# A minibinder interface on maleylacetoacetate isomerase

The surface that the binder covered on maleylacetoacetate isomerase from Pseudomonadota consisted mostly of loops, including the N-terminal segment, together with a few helix and strand residues. It presented both exposed backbone and nonpolar side chains to the 88-residue helical minibinder. All structures and outcomes described here were computed, and none came from an assay.

Target sequence: MNTELTLYGYWRSSAAYCVRIALNLKGLAYRQEPVHLVKDGGQQHQDAYRELNPQGLVPLLVDAGNAGGEIRIAQSLAILEYLEEVFPVPALLPADPAQRALVRSLAMHIACEVHPLNNLRVLQYLKAELGVSDEAKDAWYRHWVGAGLAAVEKGLEAFGGKLSLGSRPGYLEACLVPQVYNARRFDCDLSAYPRILDIAARCEALEAFRNAAPEVQPDAQ

Starting binder sequence: MSELERLFLEFARRGKEGSMSWEEYQKQKERIVKKFIKLIKSEGVEEEIAEMLRLIVEQGAYFILNELQNYADKLLYIAEKYGVKLRQ

Computed backbone of the complex, before any changes:
């Protein structure tokens, strides 16, 4: 038996990585459909993909088993919210409304303030349309990662050294670990972020996170 | 209500609350799965199996069904026979 879930993604996409972690934490089986963001001029731009997802981004979750009929969900956080409502065991968010809001606030800072500024389409525009050098593009990337992680590092003080669900990772860590992966890829200095580094190390030791890692995906290069 | 059903409902409640550590969650999950496998292998218990499937659907604990792929044909048969709507 399976859940009839298909994830359209790219192995190195931080947003797709976030959804893989969430699916693994929920213990949900899913099929992966690769959408290569560079090959063939970026497969996310092809008409066939744009018909499935007018936003032209990854990830896209297709739930063919949804009770009201097949649903196609773009946006990593919308996908996580859907999974939380339809497959509520185990939870990815705390039960208390105030704690839920704090967890969402930090996760949304990553997904809404850092990821969009450093998305491939923005980086390509900087180079192709604005003539930004590779060095300046990488400096742009590191700047926004640094600003975002600094804010998250400060916000983690409210968690007292615990994971967002106390002894268990969830929604926040699903967003945070992929951002740490990207920070490492772009040679960001993470020494200022000991709480983030501790959380990432604890999560990366878990099977759910290791199996979601970009390097072990079927489309990894 | 059987002991397995009560154990599963308490596990699901705690899983929704996030009240278990990851280690405790994994242990309780394994305990539930082992007990359900024992039930699935028993004779004359189709209604009990159907009720467990109904509870799994109601609680949204579909990950249990992924642990039970080796029994998929029997579980699908029982679900259809007793009117339990499973995801495909």
């Amino acid at each position: 038996m399976n859940t009839e879930l298909t994830l359209y993604g790219y192995w190195r996409s931080s947003a797709a990585y976030c959804v893989r972690i969430a699916l693994n934490l929920k213990g949900l089986a899913y099929r992966q459909e690769p959408v290569h963001l560079v090959k063939d001029g970026g497969q996310q731009h092809q008409d066939a993909y744009r018909e499935l997802n007018p936003q032209g981004l990854v990830p896209l979750l297709v739930d063919a088993g949804n009770a009201g009929g097949e649903i196609r969900i773009a946006q990593s956080l919308a996908i996580l919210e859907y999974l939380e409502e339809v497959f509520p065991v185990p939870a990815l968010l705390p039960a208390d409304p105030a704690q839920r809001a704090l967890v969402r606030s930090l996760a949304m800072h990553i997904a809404c303030e850092v990821h969009p500024l450093n998305n491939l389409r923005v980086l390509q525009y900087l180079k192709a349309e604005l003539g930004v050098s590779d060095e300046a593009k990488d400096a742009w990337y590191r700047h926004w990662v640094g600003a975002g992680l600094a804010a998250v590092e400060k916000g983690l003080e409210a968690f007292g050294g615990k994971l967002s669900l106390g002894s268990r990772p969830g929604y926040l860590e699903a967003c945070l670990v992929p951002q740490v992966y990207n920070a490492r890829r772009f040679d960001c200095d993470l020494s200022a972020y000991p709480r983030i580094l501790d959380i990432a190390a604890r999560c990366e030791a878990l099977e759910a996170f290791r199996n979601a890692a970009p390097e072990v995906q079927p489309d990894a290069q | 209500m059987s002991e397995l059903e009560r154990l599963f409902l308490e596990f699901a409640r705690r899983g929704k609350e996030g009240s278990m550590s990851w280690e405790e969650y994994q242990k309780q999950k394994e305990r539930i799965v082992k007990k359900f496998i024992k039930l699935i292998k028993s004779e004359g218990v189709e209604e009990e199996i159907a009720e467990m499937l109904r509870l799994i659907v109601e609680q949204g604990a579909y990950f249990i069904l992924n642990e039970l792929q080796n029994y998929a044909d029997k579980l699908l048969y029982i679900a259809e026979k007793y009117g339990v709507k499973l995801r495909q």

Each candidate was made from the best design so far, termed the reference, and compared with it. The starting design was the first reference.

## Contacts with the target's loops

According to the structural model, G15Y greatly decreased binding. In binder helix 1, Gly15 had formed a backbone-to-backbone hydrogen bond with target Ala91. The candidate could not be placed reliably on the target, perhaps because so close an approach left no room for a ring.

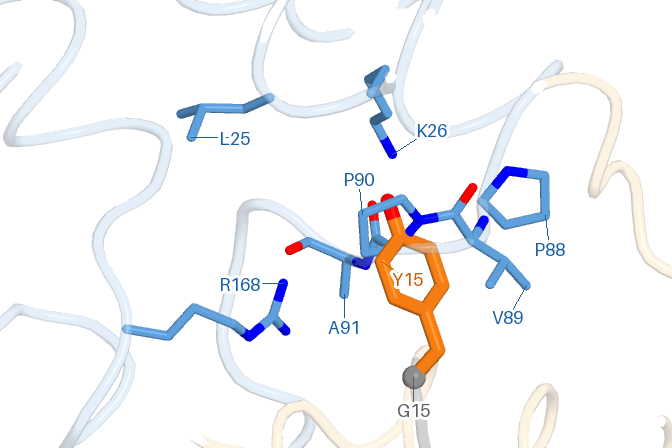
G15Y overlaid on the reference pose, with the old residue gray, the new side chain orange and target residues, including Val89, Pro90 and Ala91, blue. Only one of the repeated predictions is pictured each time, with dashes for its possible hydrogen bonds; the discussion ignores those that don't recur across predictions.

The binder with N66Q was predicted to be a far weaker hit than the reference. Its Asn66, in helix 4, had hydrogen-bonded to the backbone of target Gly27. Glutamine kept the amide but gave no dependable pose, suggesting that its extra length fitted poorly.

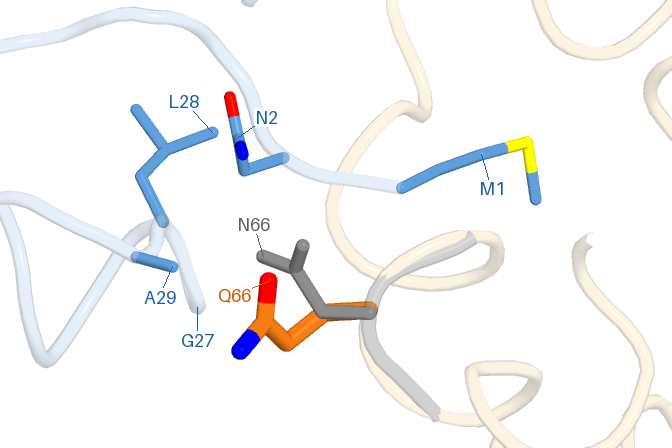
N66Q overlaid on the reference pose, beside target Gly27, Leu28 and Ala29.

When R87F was assessed, the modelled binder underperformed the reference. Arg87, in the binder's C-terminal loop, had formed a salt bridge with target Asp63, hydrogen-bonded to the backbone of target Gly65, and rested against that glycine and target Phe87. Phenylalanine could supply neither polar interaction, a plausible reason why the candidate's placement became uncertain.

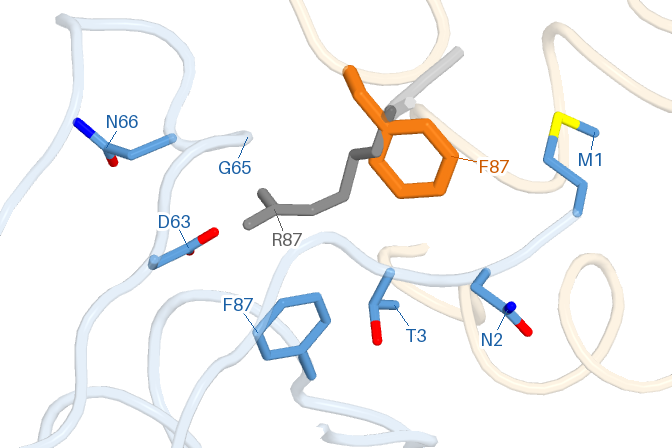
R87F with target Asp63, Gly65 and Phe87.

F63Y was computed to be strongly unfavorable for binding. Phe63 of binder helix 4 had lain against target Gly27, Val89 and Pro90. No well-defined complex emerged with tyrosine, whose hydroxyl may have crowded this largely nonpolar spot.

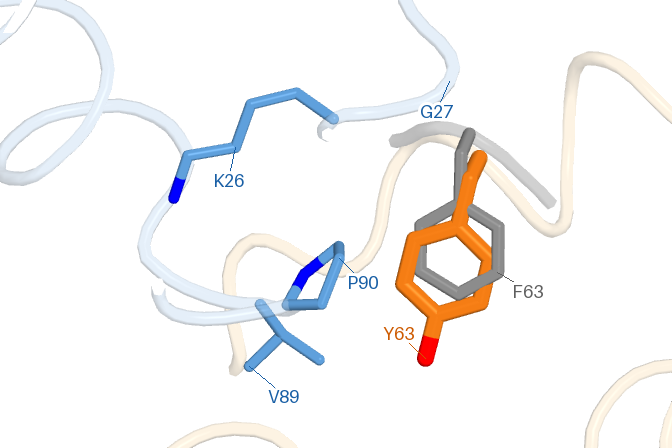
F63Y with target Gly27, Val89 and Pro90.

In the structural model, Y62V sharply reduced binding. Tyr62, also in binder helix 4, had packed against target Phe87. The shorter valine probably could not replace this contact between rings, although the candidate's pose was too uncertain to confirm it.

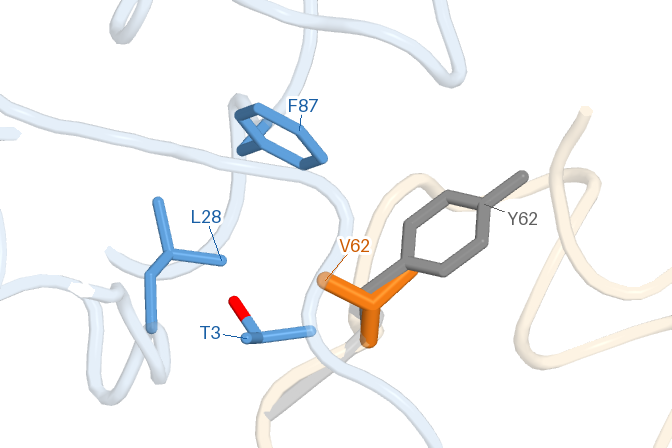
Y62V with target Thr3, Leu28 and Phe87.

The candidate carrying N66L was a much weaker predicted hit than the reference. Leucine could not reproduce the side-chain hydrogen bond to target Gly27, and no reliable arrangement was found. Like glutamine, it was also bulkier than asparagine, so size offered a shared explanation.

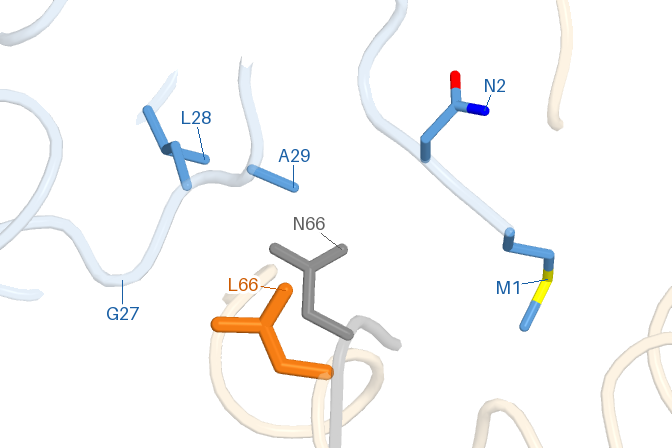
N66L overlaid on the reference pose, near target Met1 and Gly27.

With G15V, the modelled binder fell far short of the reference. The backbone bond to target Ala91 could no longer be assigned, because the complex lacked a credible geometry. That valine fared as tyrosine had suggested that even a modest side chain obstructed this approach.

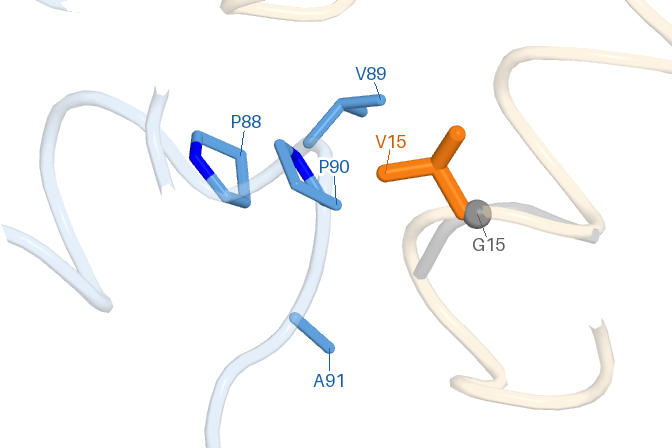
G15V overlaid on the reference pose, against target Pro88 to Ala91.

## The binder's C-terminus and helix 4

Q88S was predicted to be highly unfavorable for binding. The binder's terminal Gln88 had only grazed target Asn2 and Glu4, yet serine left the candidate without a trustworthy pose. Such light contacts did not explain so large a loss.

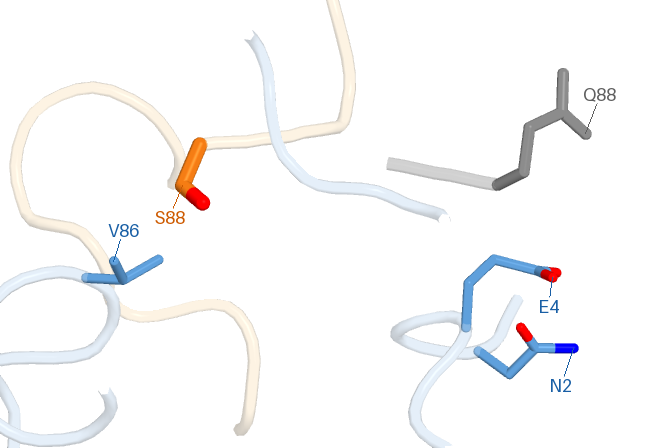
Q88S overlaid on the reference pose, with target Asn2 and Glu4.

According to the model, N66K greatly decreased binding. A long, charged side chain replaced the amide that had bonded to target Gly27, and the binder's position became uncertain. The result again pointed to limited room at binder position 66.

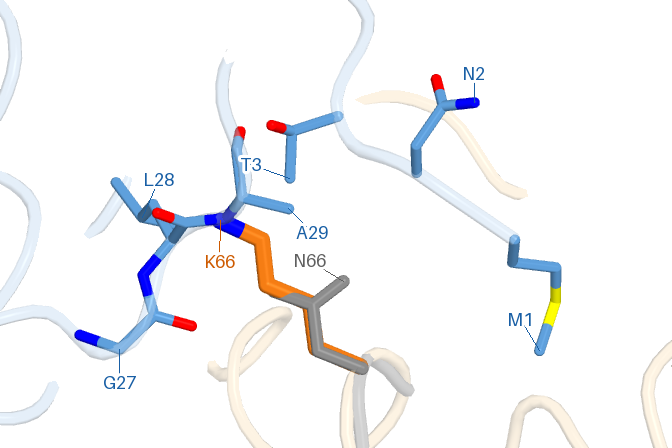
N66K overlaid on the reference pose, with target Thr3, Gly27 and Ala29.

The binder with F63A was predicted to be a far stronger hit than the reference. Ala63 still touched target Gly27 but gave up the ring's contacts with target Val89 and Pro90. Elsewhere, binder Phe11 now packed against target Val89, and binder Gly60 formed a backbone-to-backbone hydrogen bond with the same residue. Removing the ring may have let the binder settle closer to this loop, consistent with the loss seen for the larger tyrosine. This candidate became the reference.

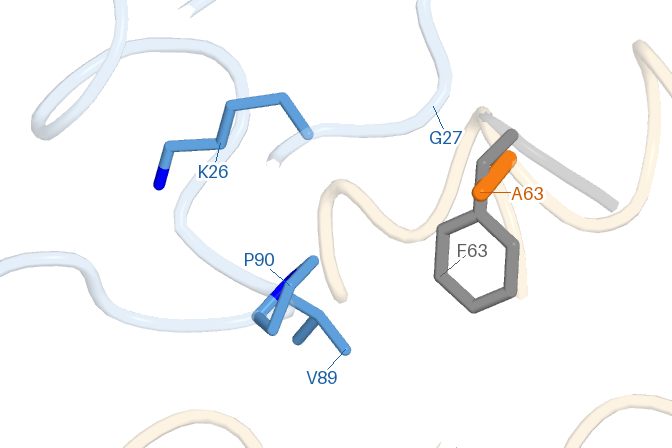
F63A with target Lys26, Gly27, Val89 and Pro90.

On assessment of Q88N, the modelled binder underperformed the reference. In the F63A background, binder Gln88 had made a backbone hydrogen bond to target Asn2, whereas Asn88 bonded to target Glu4 instead. The shorter amide thus found a different partner, apparently in a poor exchange.

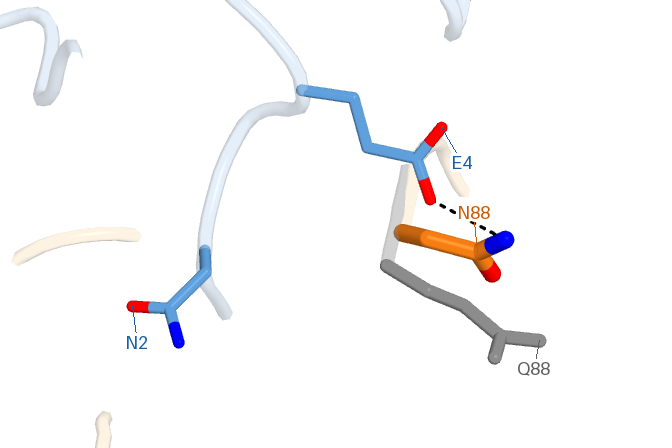
Q88N with target Asn2 and Glu4.

E67K had a strongly unfavorable computed effect on binding. Glu67 of binder helix 4 had made no persistent contact with the target, yet the lysine candidate could not be positioned with confidence. Charge reversal might have disturbed local electrostatics, but the contacts offered no explanation.

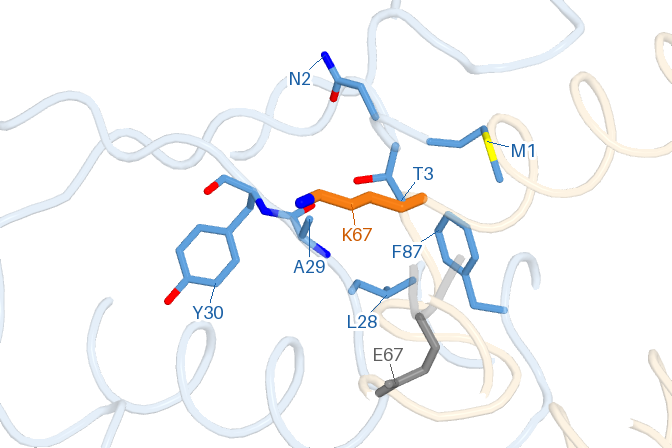
E67K overlaid on the reference pose, with target Thr3, Leu28, Ala29 and Tyr30.

## Helix 2 and the region around the target's N-terminus

According to the structural model, K41E left binding essentially unaffected. Neither lysine nor glutamate at this site in binder helix 2 engaged the target consistently. Binder Leu86 gained a contact with target Met1 without evident benefit, and the edit was not retained.

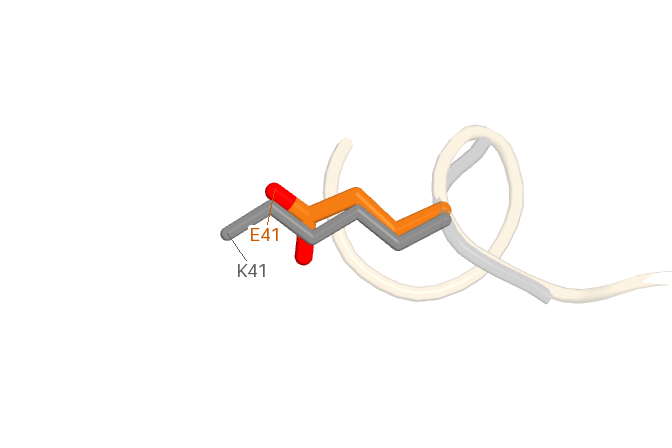
K41E, with no target residue near enough to be drawn.

The candidate with N66V was a stronger predicted hit than the reference. Binder Val66 gave up the hydrogen bond to target Gly27 and only brushed target Met1, Thr3, Gly27, Leu28 and Ala29. Its neighbor Leu65, however, gained a backbone-to-backbone hydrogen bond with target Met1. Compact valine may have allowed the target's N-terminus to approach where glutamine, leucine and lysine had not. Those edits had been made with binder Phe63 still present, so the comparison was imperfect. N66V was carried forward alongside F63A.

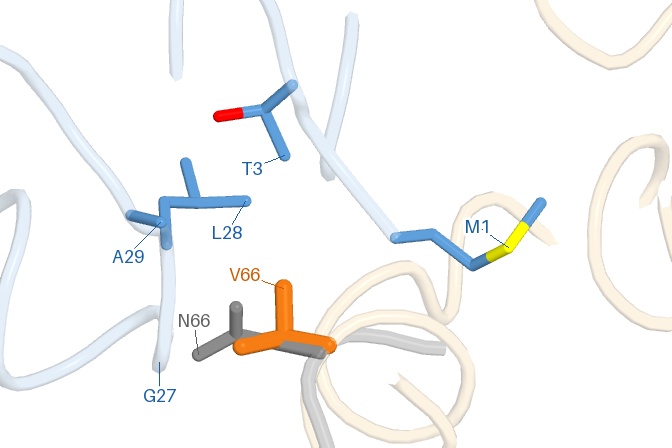
N66V with target Met1, Thr3, Gly27, Leu28 and Ala29.

When A72F was assessed, the binder underperformed the reference in the prediction. Ala72, in binder helix 5, had lightly touched target Met1, while phenylalanine made no lasting target contact. Binder Leu65 lost both its hydrogen bond and its packing with that methionine, and binder Leu76 lost its packing too. The ring probably disrupted the site that held the target's N-terminus.

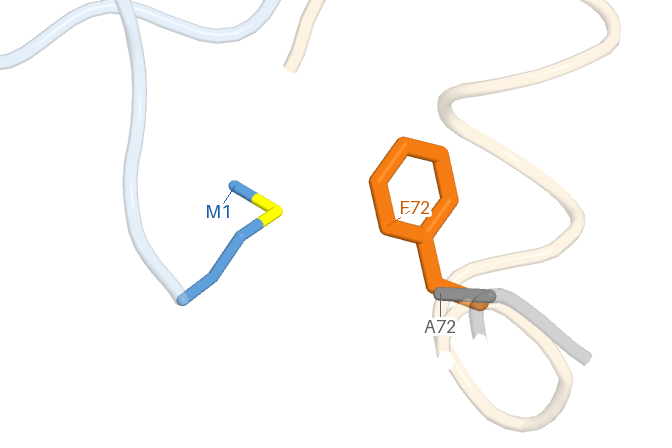
A72F beside target Met1.

L76I had no appreciable computed effect on binding. Both leucine and isoleucine at this position in binder helix 5 lay against target Met1, suggesting that either nonpolar shape served. The reference was kept.

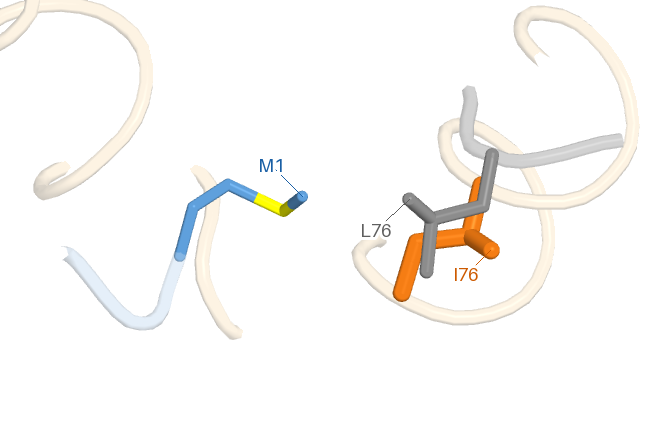
L76I beside target Met1.

## The interface as a whole

The best design was F63A/N66V, which was predicted to bind far better than the starting design and had a confidently modelled interface.

Final binder sequence: MSELERLFLEFARRGKEGSMSWEEYQKQKERIVKKFIKLIKSEGVEEEIAEMLRLIVEQGAYAILVELQNYADKLLYIAEKYGVKLRQ

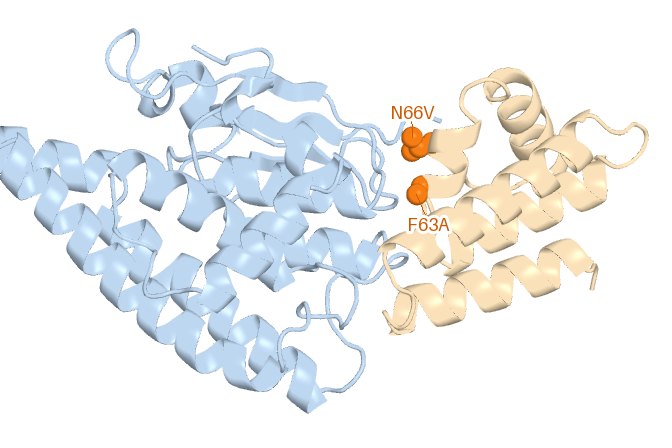
The final complex, with the target pale blue, the binder pale orange and the side chains changed by F63A/N66V as orange spheres.

The predictions favored a binder that paired with exposed target backbone and surrounded those bonds with nonpolar packing. Binder Gly15 and Gly60 bonded to target Ala91 and Val89, respectively, while binder Phe11, Lys16, Tyr25 and Ala61 packed along the same loop. Target Met1 was held by binder Leu65, Gln69, Leu75 and Leu76, with isoleucine serving about as well at the last position. Binder Trp22 covered target Leu25, Arg168 and Leu206, and binder Met20 made a backbone hydrogen bond to that arginine, although neither binder residue was tested by an edit.

Among the binder positions examined, the predictions favored glycine at 15, aromatic tyrosine at 62, small alanine at 63 and 72, compact valine at 66, and arginine at 87 to pair with target Asp63. They also favored keeping binder Glu67 and Gln88, for less evident reasons. They disfavored added bulk at binder position 15, rings at 63 or 72, long side chains at 66 (tested only alongside Phe63), and loss of the ring at 62 or the charge at 87. Overall, the modelled target appeared to prefer side chains compact enough to let the two backbones meet.